The target is a DUF559 domain-containing protein from Devosia, and the sequence used here may represent just one domain of it.

Target sequence: MPPAEARLWNYLRSLKEQGFRFRRQVQLGPYYVDFGCHHPKLVIEVDGETHFTPEAIAYDNRRSELIRREGYRIARYSNLDIRDNLEGVATHLAAVLAALPPPLIPPHKGEGDDGTAASAATGF

Its site combines a strand with neighbouring helices, and the binder facing it is a nanobody of 125 residues.

Starting design: QVQLVESGGGSVQAGGSLRLSCAASGQTSSIDAFGWFRQAPGKEREGVAALGATVGPTYYADSVKGRFTVSLDNAKNTVYLQMNSLKPEDTALYYCAASVYYITFSFSGSGYDYWGQGTQVTVSA

The predicted pose of the binder on its target:
């Protein structure tokens, strides 16, 4: 794994203690993404260069449309920013995660029917 | 396809204020991030401010923190850059940029797919 991607991955793994479970090389339809989290639905990609041809731009747009139709948002960070300013990238990502819908809490096995203060939302 | 048109540039004396506008048109509902950039003659283009269109924080370059404010009017699809306490070093061509489908943070301009033509800001001593 390239050094910039390894640095980002180590940070993402540390977020598990806050309830965010990222995975590497996640498949979404016919596409693979660098990192993905299901709750909240967030894709994170390391982007090394801009797209230079109309065909490459069109391909990236179709891929991104599919990912968004699956309910995911996409965050992209450059190799240079990850290498040279990981602290800024991490701060930005934390703000993105805080602004997205919070993770759904699965119902407790023995307490799912306790309806008083319990949230009605389940999803995982 | 998104089009961006900047306006509001001009000449002011040091200490003055200007407000730049960036009007977005086209498929604006797909925009996830805006940025303001500037390029002085003989210098590389640099990021000034970045703002999420729906989610994500606002960021400023250190050289403009406390003097510049970026905001978004969703009803008008217009991003503003309020520039106060202007300095001669702020003289540059100012660009608006947008990212479609991606929440991004970059002062190099990487990740922004759509760019305006720029509006000139000139600050005299």

Residues are numbered sequentially along each chain, with no antibody numbering scheme. Every structure and every change in binding described here is computed, and none is measured.

The target strand runs from R73 to S78. Helical residues S64 and R68 form a polar part of the site, while a helical stretch from G88 to A99 is more hydrophobic. In the starting design, the binder's CDR3 loop lies along the strand, where its I103 makes backbone hydrogen bonds with target I74 and R76. CDR2 rests against target H92, A95, A99 and L100, and D32 of CDR1 forms salt bridges with target R68 and R73. Each mutant is made from the running best, initially this design, and is compared with it.

The binder is altered by Y59L/S106D, in CDR2 and CDR3 respectively, and its predicted grip on the target is thereby loosened. Y59 lies against target H92 and hydrogen bonds to its backbone, which a leucine side chain cannot do. S106 only grazes target D81, but an aspartate here could bring two negative charges together. The mutant cannot be placed reliably on the target, and either mutation could be responsible. Neither is kept.

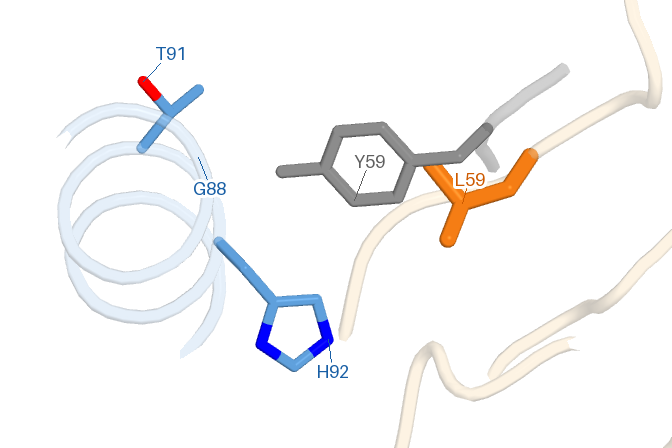
Y59L is shown with the old side chain in gray, the new one in orange, and target G88, T91 and H92 in blue. Throughout, dashed lines are the polar contacts of just the one model drawn; only those that persist from model to model count as bonds in the text.

Of the two, the running best and the G56R/Y101F mutant, the better predicted binder is the running best, by a wide margin. G56 in CDR2 sits just within reach of target V96 and A99, an unpromising place for a long, charged arginine. Y101 in CDR3 lies across target N61, S64, E65 and R68 and hydrogen bonds to E65, and phenylalanine lacks the hydroxyl for such a bond. No dependable complex emerges, and the two effects cannot be separated.

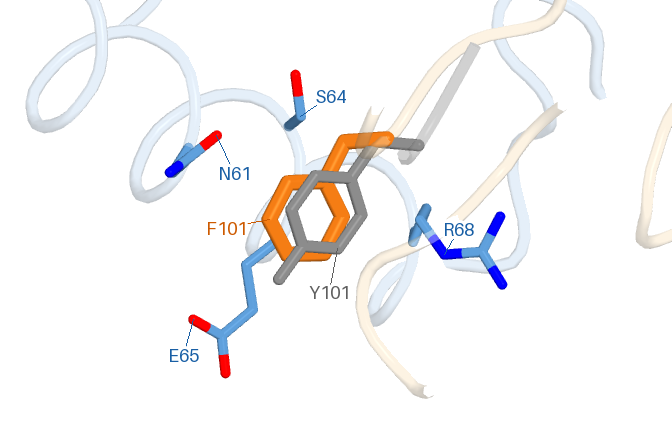
Y101F is shown with target N61, S64, E65 and R68.

What happens to predicted binding with P57I, in CDR2, is that it goes down. The proline ring rests on target H92 and A95, and it also restricts the backbone of its own loop. Isoleucine is hydrophobic too, but gives up that restraint and has a different shape. Its contacts are uncertain, so a disturbed loop is only a plausible explanation. Proline stays.

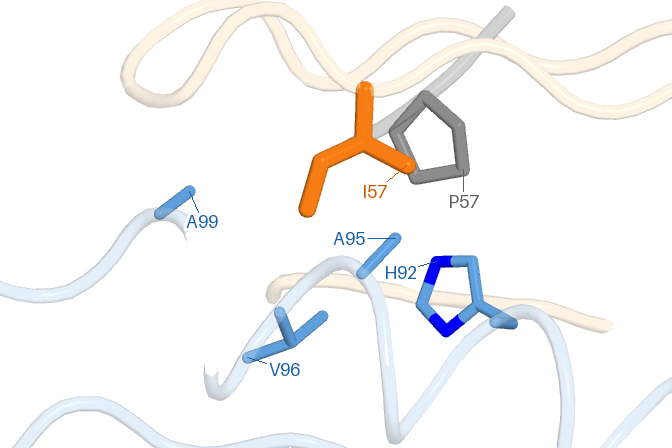
P57I appears beside target H92, A95, V96 and A99.

With I103F, in CDR3, the modelled hold of the binder on the target tightens. Phenylalanine keeps the backbone hydrogen bonds to target I74 and R76 and the packing against R73 and V96, and it also reaches A75. The larger, flat side chain probably fills the space between strand and helix more completely. Elsewhere, binder T104 gains a backbone hydrogen bond to target H92 and binder S106 bonds to target D81, while binder T54 loses its bond to target R73 and binder Y101 its packing against target E65. This mutant becomes the running best.

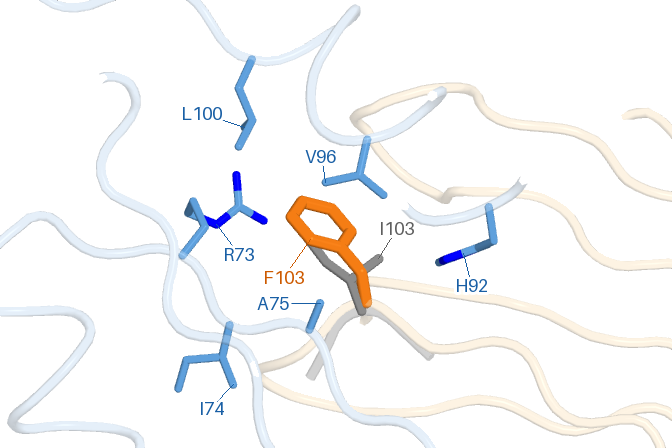
I103F is shown among target R73, I74, A75, H92, V96 and L100.

Under S106I, the computed affinity of this binder moves sharply downward. In the running best, this CDR3 serine hydrogen bonds to target D81. Isoleucine has no hydroxyl to offer and would put a branched hydrocarbon beside a carboxylate, which prefers water or a polar partner. That mismatch is a likely cause, although the mutant's position on the target is unresolved. Serine is retained.

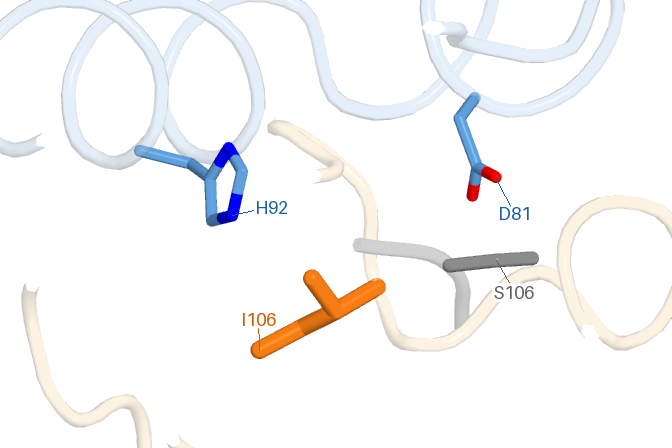
S106I is laid onto the earlier design's pose, with target D81 and H92.

The binder is next altered by T54S/F105T, and its predicted grip is greatly loosened. T54 in CDR2 now makes only glancing contact with target R73, and serine merely removes a methyl group. F105 in CDR3 covers target G88 and H92. Since glycine has no side chain, it leaves room for a ring to lie close to the helix, and threonine may be too short to do the same. F105T is thus the stronger suspect, but a double mutant with no trustworthy structure cannot settle the matter. Both mutations are dropped.

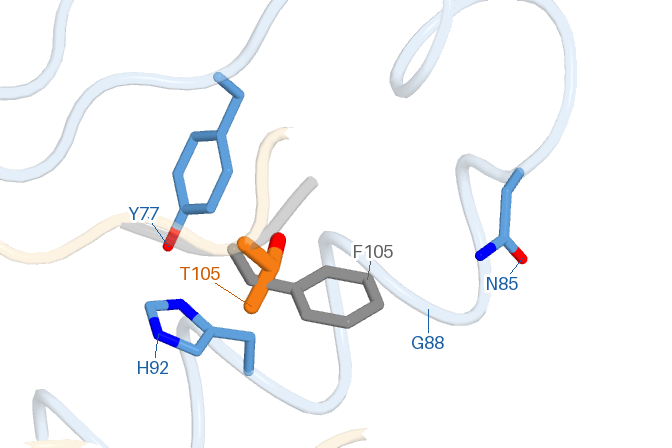
F105T is shown with target Y77, N85, G88 and H92.

Between the running best and the V55N mutant, the running best is expected to be much the better binder. V55 in CDR2 meets target A99, a simple contact between small hydrocarbon side chains. Asparagine is of similar size, but its amide needs hydrogen bond partners that an alanine methyl group cannot supply. The mutant finds no convincing placement, so the preference for a nonpolar residue here is an inference.

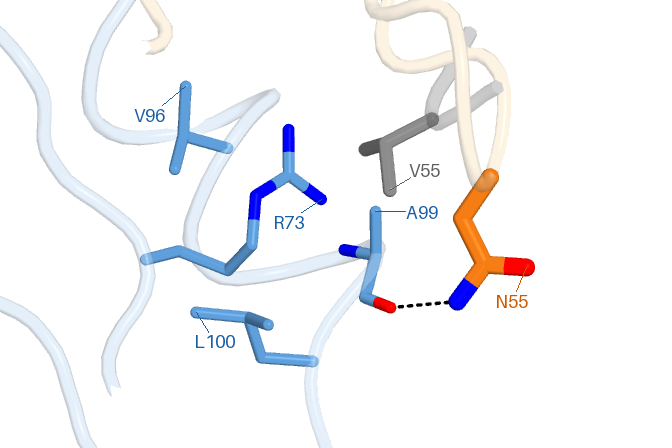
V55N appears with target R73, V96, A99 and L100.

What happens to modelled binding with D32K/F103Q is that it falls steeply. In CDR1, lysine reverses the charge of the aspartate that pairs with target R68 and R73, so attraction would presumably give way to repulsion. In CDR3, glutamine puts a flexible, polar chain in place of the ring against target R73, A75 and V96. Either could be enough, and there is no reliable complex to inspect. The running best stands.

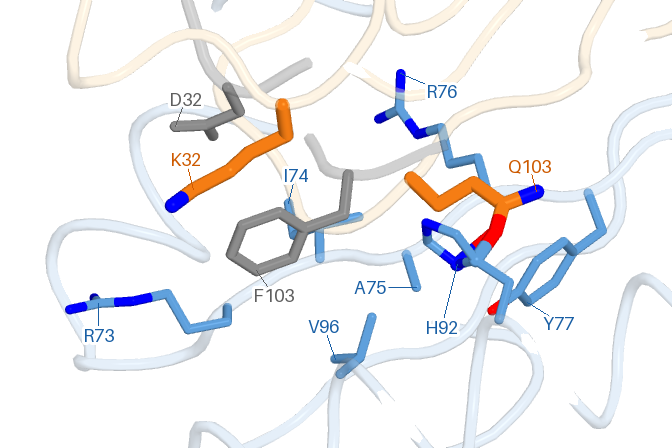
F103Q and D32K are shown with target R73 to Y77, H92 and V96.

With F103N alone, the predicted hold on the target loosens greatly. Asparagine could in principle make the same backbone hydrogen bonds to target I74 and R76, yet the mutant has no well-defined binding geometry. This suggests that backbone pairing needs support from a hydrophobic side chain lying against target R73 and V96, as both isoleucine and phenylalanine do. F103 is kept.

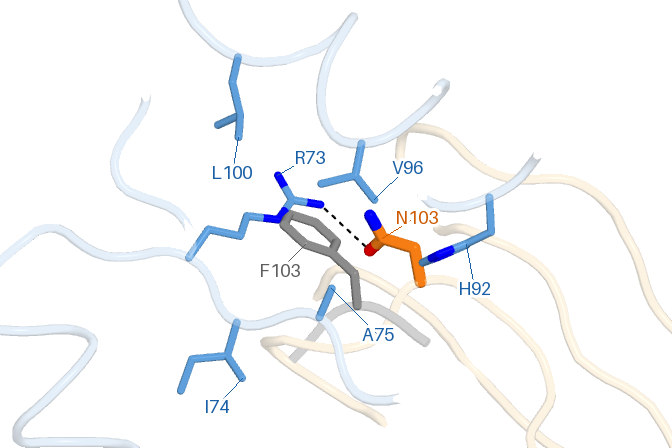
F103N is shown among target R73, I74, A75, H92, V96 and L100.

Under P57L, the computed affinity moves far downward. Leucine still touches target H92 and A95, as proline does. New contacts even appear, with binder V55 reaching target A95, binder Y102 bonding to target R76 and binder F105 meeting target Y77. However, the hydrogen bonds from binder T104 to target H92 and from binder S106 to target D81 disappear. The contacts alone do not explain so large a fall. Taken with P57I, it suggests that proline's compact, rigid shape matters, and the mutation is discarded.

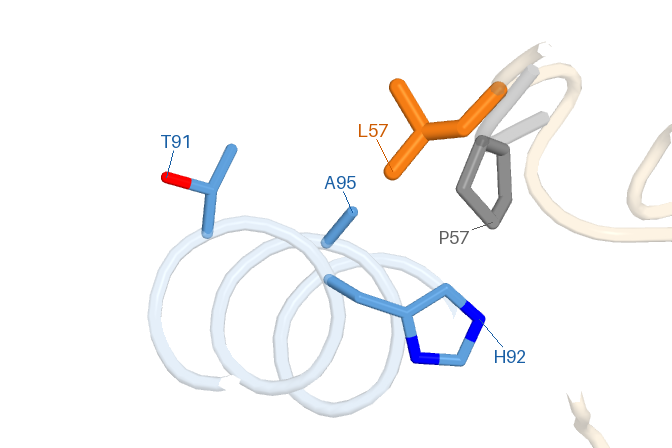
P57L is shown with the old binder laid onto the new pose, beside target T91, H92 and A95.

Altering the binder by F105R loosens its expected grip severely. The CDR3 ring that covers target G88 and H92 is exchanged for a flexible chain ending in a positive charge. Arginine has ample length, so reach alone seems insufficient, and a flat, nonpolar face is probably what suits this patch of helix. The new contacts cannot be assigned with confidence, and phenylalanine remains.

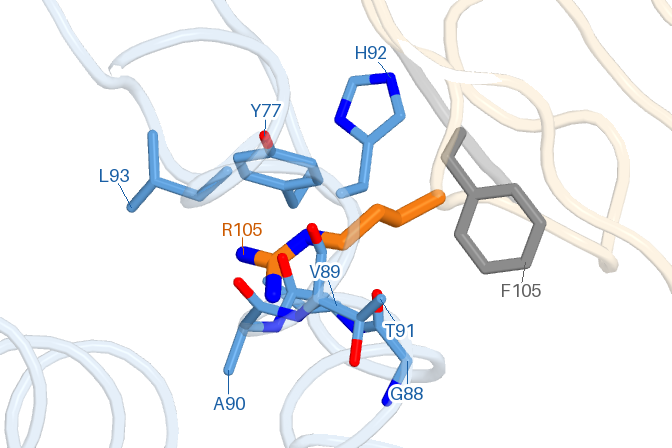
F105R is laid onto the earlier design's pose, with target Y77 and G88 to L93.

Of the running best and the Y102R mutant, neither is clearly the better predicted binder. Arginine preserves this CDR3 position's packing against target I74 and R76, and adds a salt bridge to target D60 and hydrogen bonds to N61 and S64. It also brings its charge close to that of target R76, and the bonds from binder T104 and S106 to target H92 and D81 are lost. Gains and costs appear to cancel, a reminder that a new salt bridge has to be judged with its surroundings. The running best keeps its tyrosine.

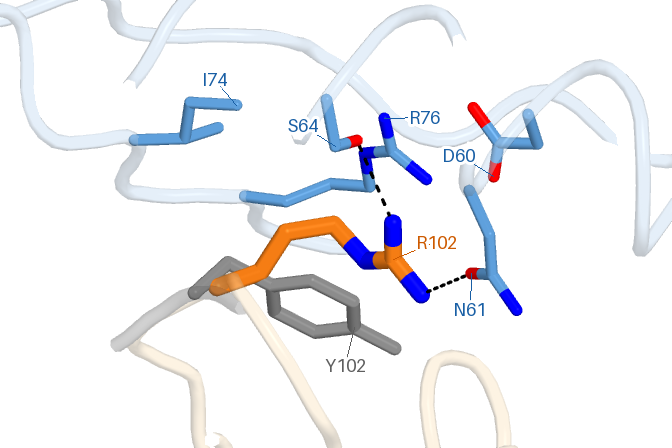
Y102R appears with target D60, N61, S64, I74 and R76.

With T104H, predicted binding goes down a long way. T104 in CDR3 links two parts of the site, hydrogen bonding to the backbone of target R76 on the strand and, through its own backbone, to target H92 on the helix. A histidine ring may be too bulky for this position, or unable to reproduce the geometry of the threonine hydroxyl. No secure placement is available to test either idea, and the mutation is set aside.

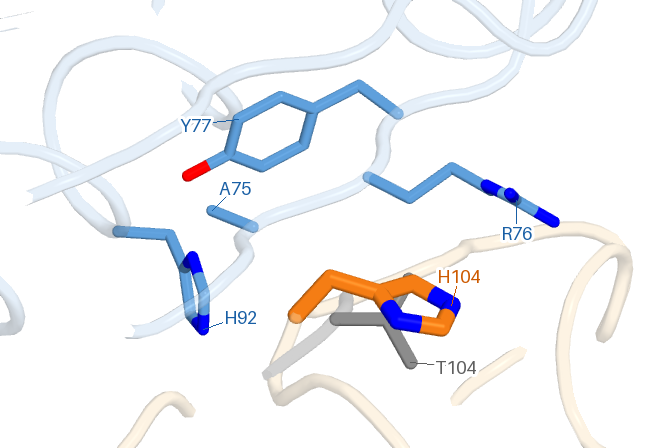
T104H is shown with target A75, R76, Y77 and H92.

With Y101N/S108T, both in CDR3, the modelled hold on the target tightens. Y101 lies against target S64 and R68, whereas the smaller asparagine only brushes R68 and I74. Binder position 108 is at the margin of target D81 whether it is serine or threonine. These contacts do not account for the gain, and neither mutation can take the credit alone. Both join I103F in the running best.

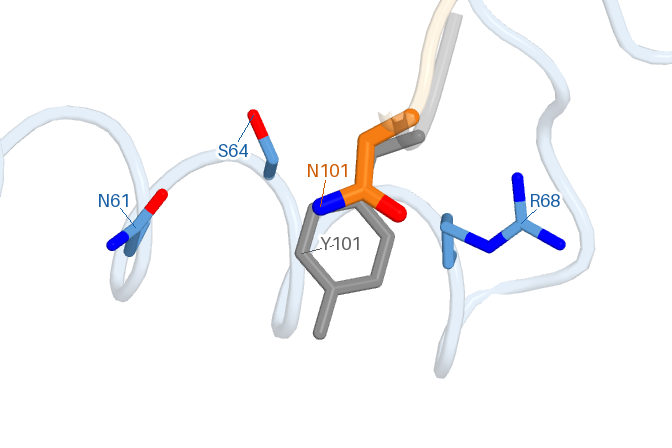
Y101N appears beside target N61, S64 and R68.

Under F103D, the computed affinity moves steeply downward. In the running best, the ring contacts target R73, A75, V96 and L100. Aspartate retains the backbone pairing and the V96 contact and forms a salt bridge with R73, but no longer reaches A75 or L100. CDR2 changes too, as binder P57 and Y59 lose their contacts with target A95 and H92 and binder T58 takes up both partners. Binder F107 gains a backbone hydrogen bond to target D81. The new interactions probably cannot repay the lost packing and the cost of a charge in hydrophobic surroundings, so F103 stays.

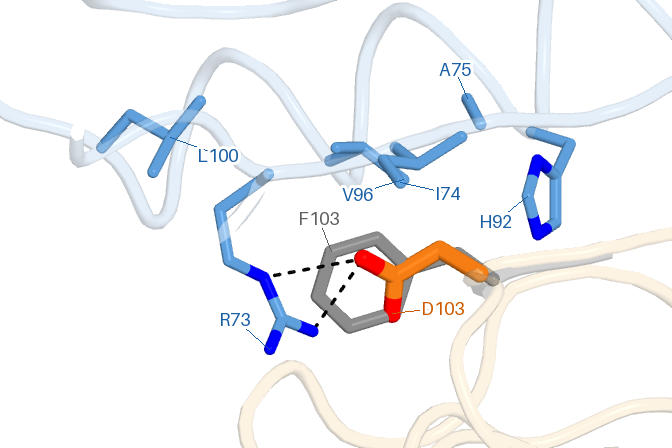
F103D is shown among target R73, I74, A75, H92, V96 and L100.

The binder is altered by G56L, and its predicted grip on the target is thereby tightened. This CDR2 glycine makes no consistent contact in the running best, while leucine settles against target A95 and V96. The likely benefit is that it covers hydrophobic helix surface that glycine leaves unused. Arginine at this position belonged to a mutant that fared much worse, which fits a need for a nonpolar side chain without proving it. L56 is carried forward.

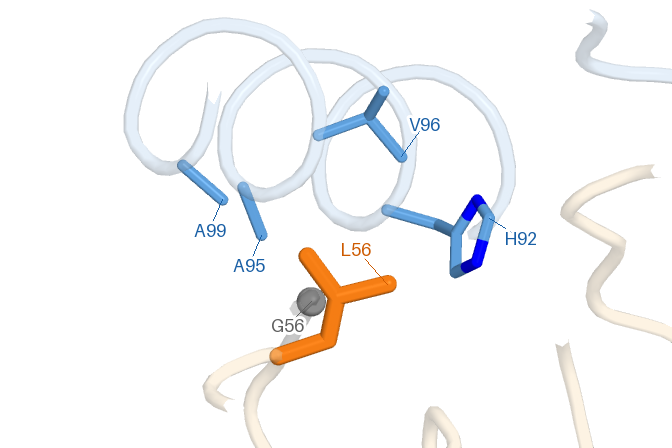
G56L is shown with target H92, A95, V96 and A99.

Of the running best and the P57I/Y102M mutant, the better binder is predicted to be the running best. In CDR2, isoleucine keeps proline's contact with target A95 and adds T91. In CDR3, methionine lies against target I74 and R76 as tyrosine does. Binder Y59 gains packing against target G88, and binder S110 a hydrogen bond to target D47. Against that, binder D32 loses its salt bridge to target R68, binder V55 leaves target A99, and binder T104 loses its bond to target H92. These scattered losses may explain the result. P57I was unfavorable alone in the starting design, but the share of Y102M is unknown.

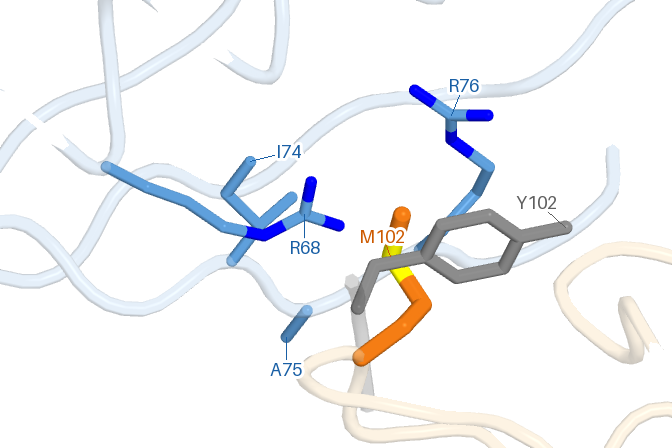
Y102M appears with target R68, I74, A75 and R76.

The best design overall carries G56L/Y101N/I103F/S108T. It is predicted to bind far better than the starting design, and its interface is modelled with confidence.

Final design: QVQLVESGGGSVQAGGSLRLSCAASGQTSSIDAFGWFRQAPGKEREGVAALGATVLPTYYADSVKGRFTVSLDNAKNTVYLQMNSLKPEDTALYYCAASVNYFTFSFTGSGYDYWGQGTQVTVSA

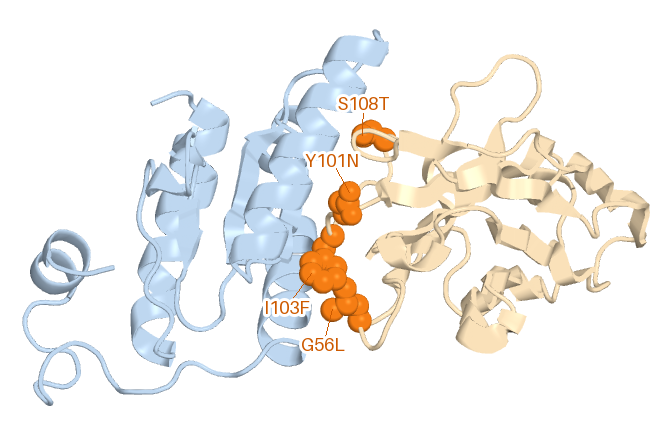
The whole final complex is shown with the target in pale blue, the binder in pale orange, and the side chains that differ from the start as orange spheres.

What the predictions favor against this target is a CDR3 that pairs its backbone with the strand at target I74 and R76 and supports that pairing with hydrophobic packing. Phenylalanine is the preferred residue among those tried at binder position 103, against target R73, A75 and V96, and at position 105, over target G88 and H92. Small hydroxyl side chains suit binder positions 104 and 106, which bond to the backbone of target R76 and to target D81. Binder position 102 accepts tyrosine or arginine about equally, while N101 and T108 are supported only as a pair.

Along the target helix from H92 to A99, the predictions favor a largely nonpolar CDR2, with valine at 55, leucine at 56 and proline at 57. They also favor keeping binder Y59 against target H92 and binder D32 paired with target R68 and R73, although each is changed only in a double mutant. The things to avoid are polar or charged residues at binder positions 55, 103 and 105, bulky replacements at 104 and 106, and larger aliphatic side chains in place of P57.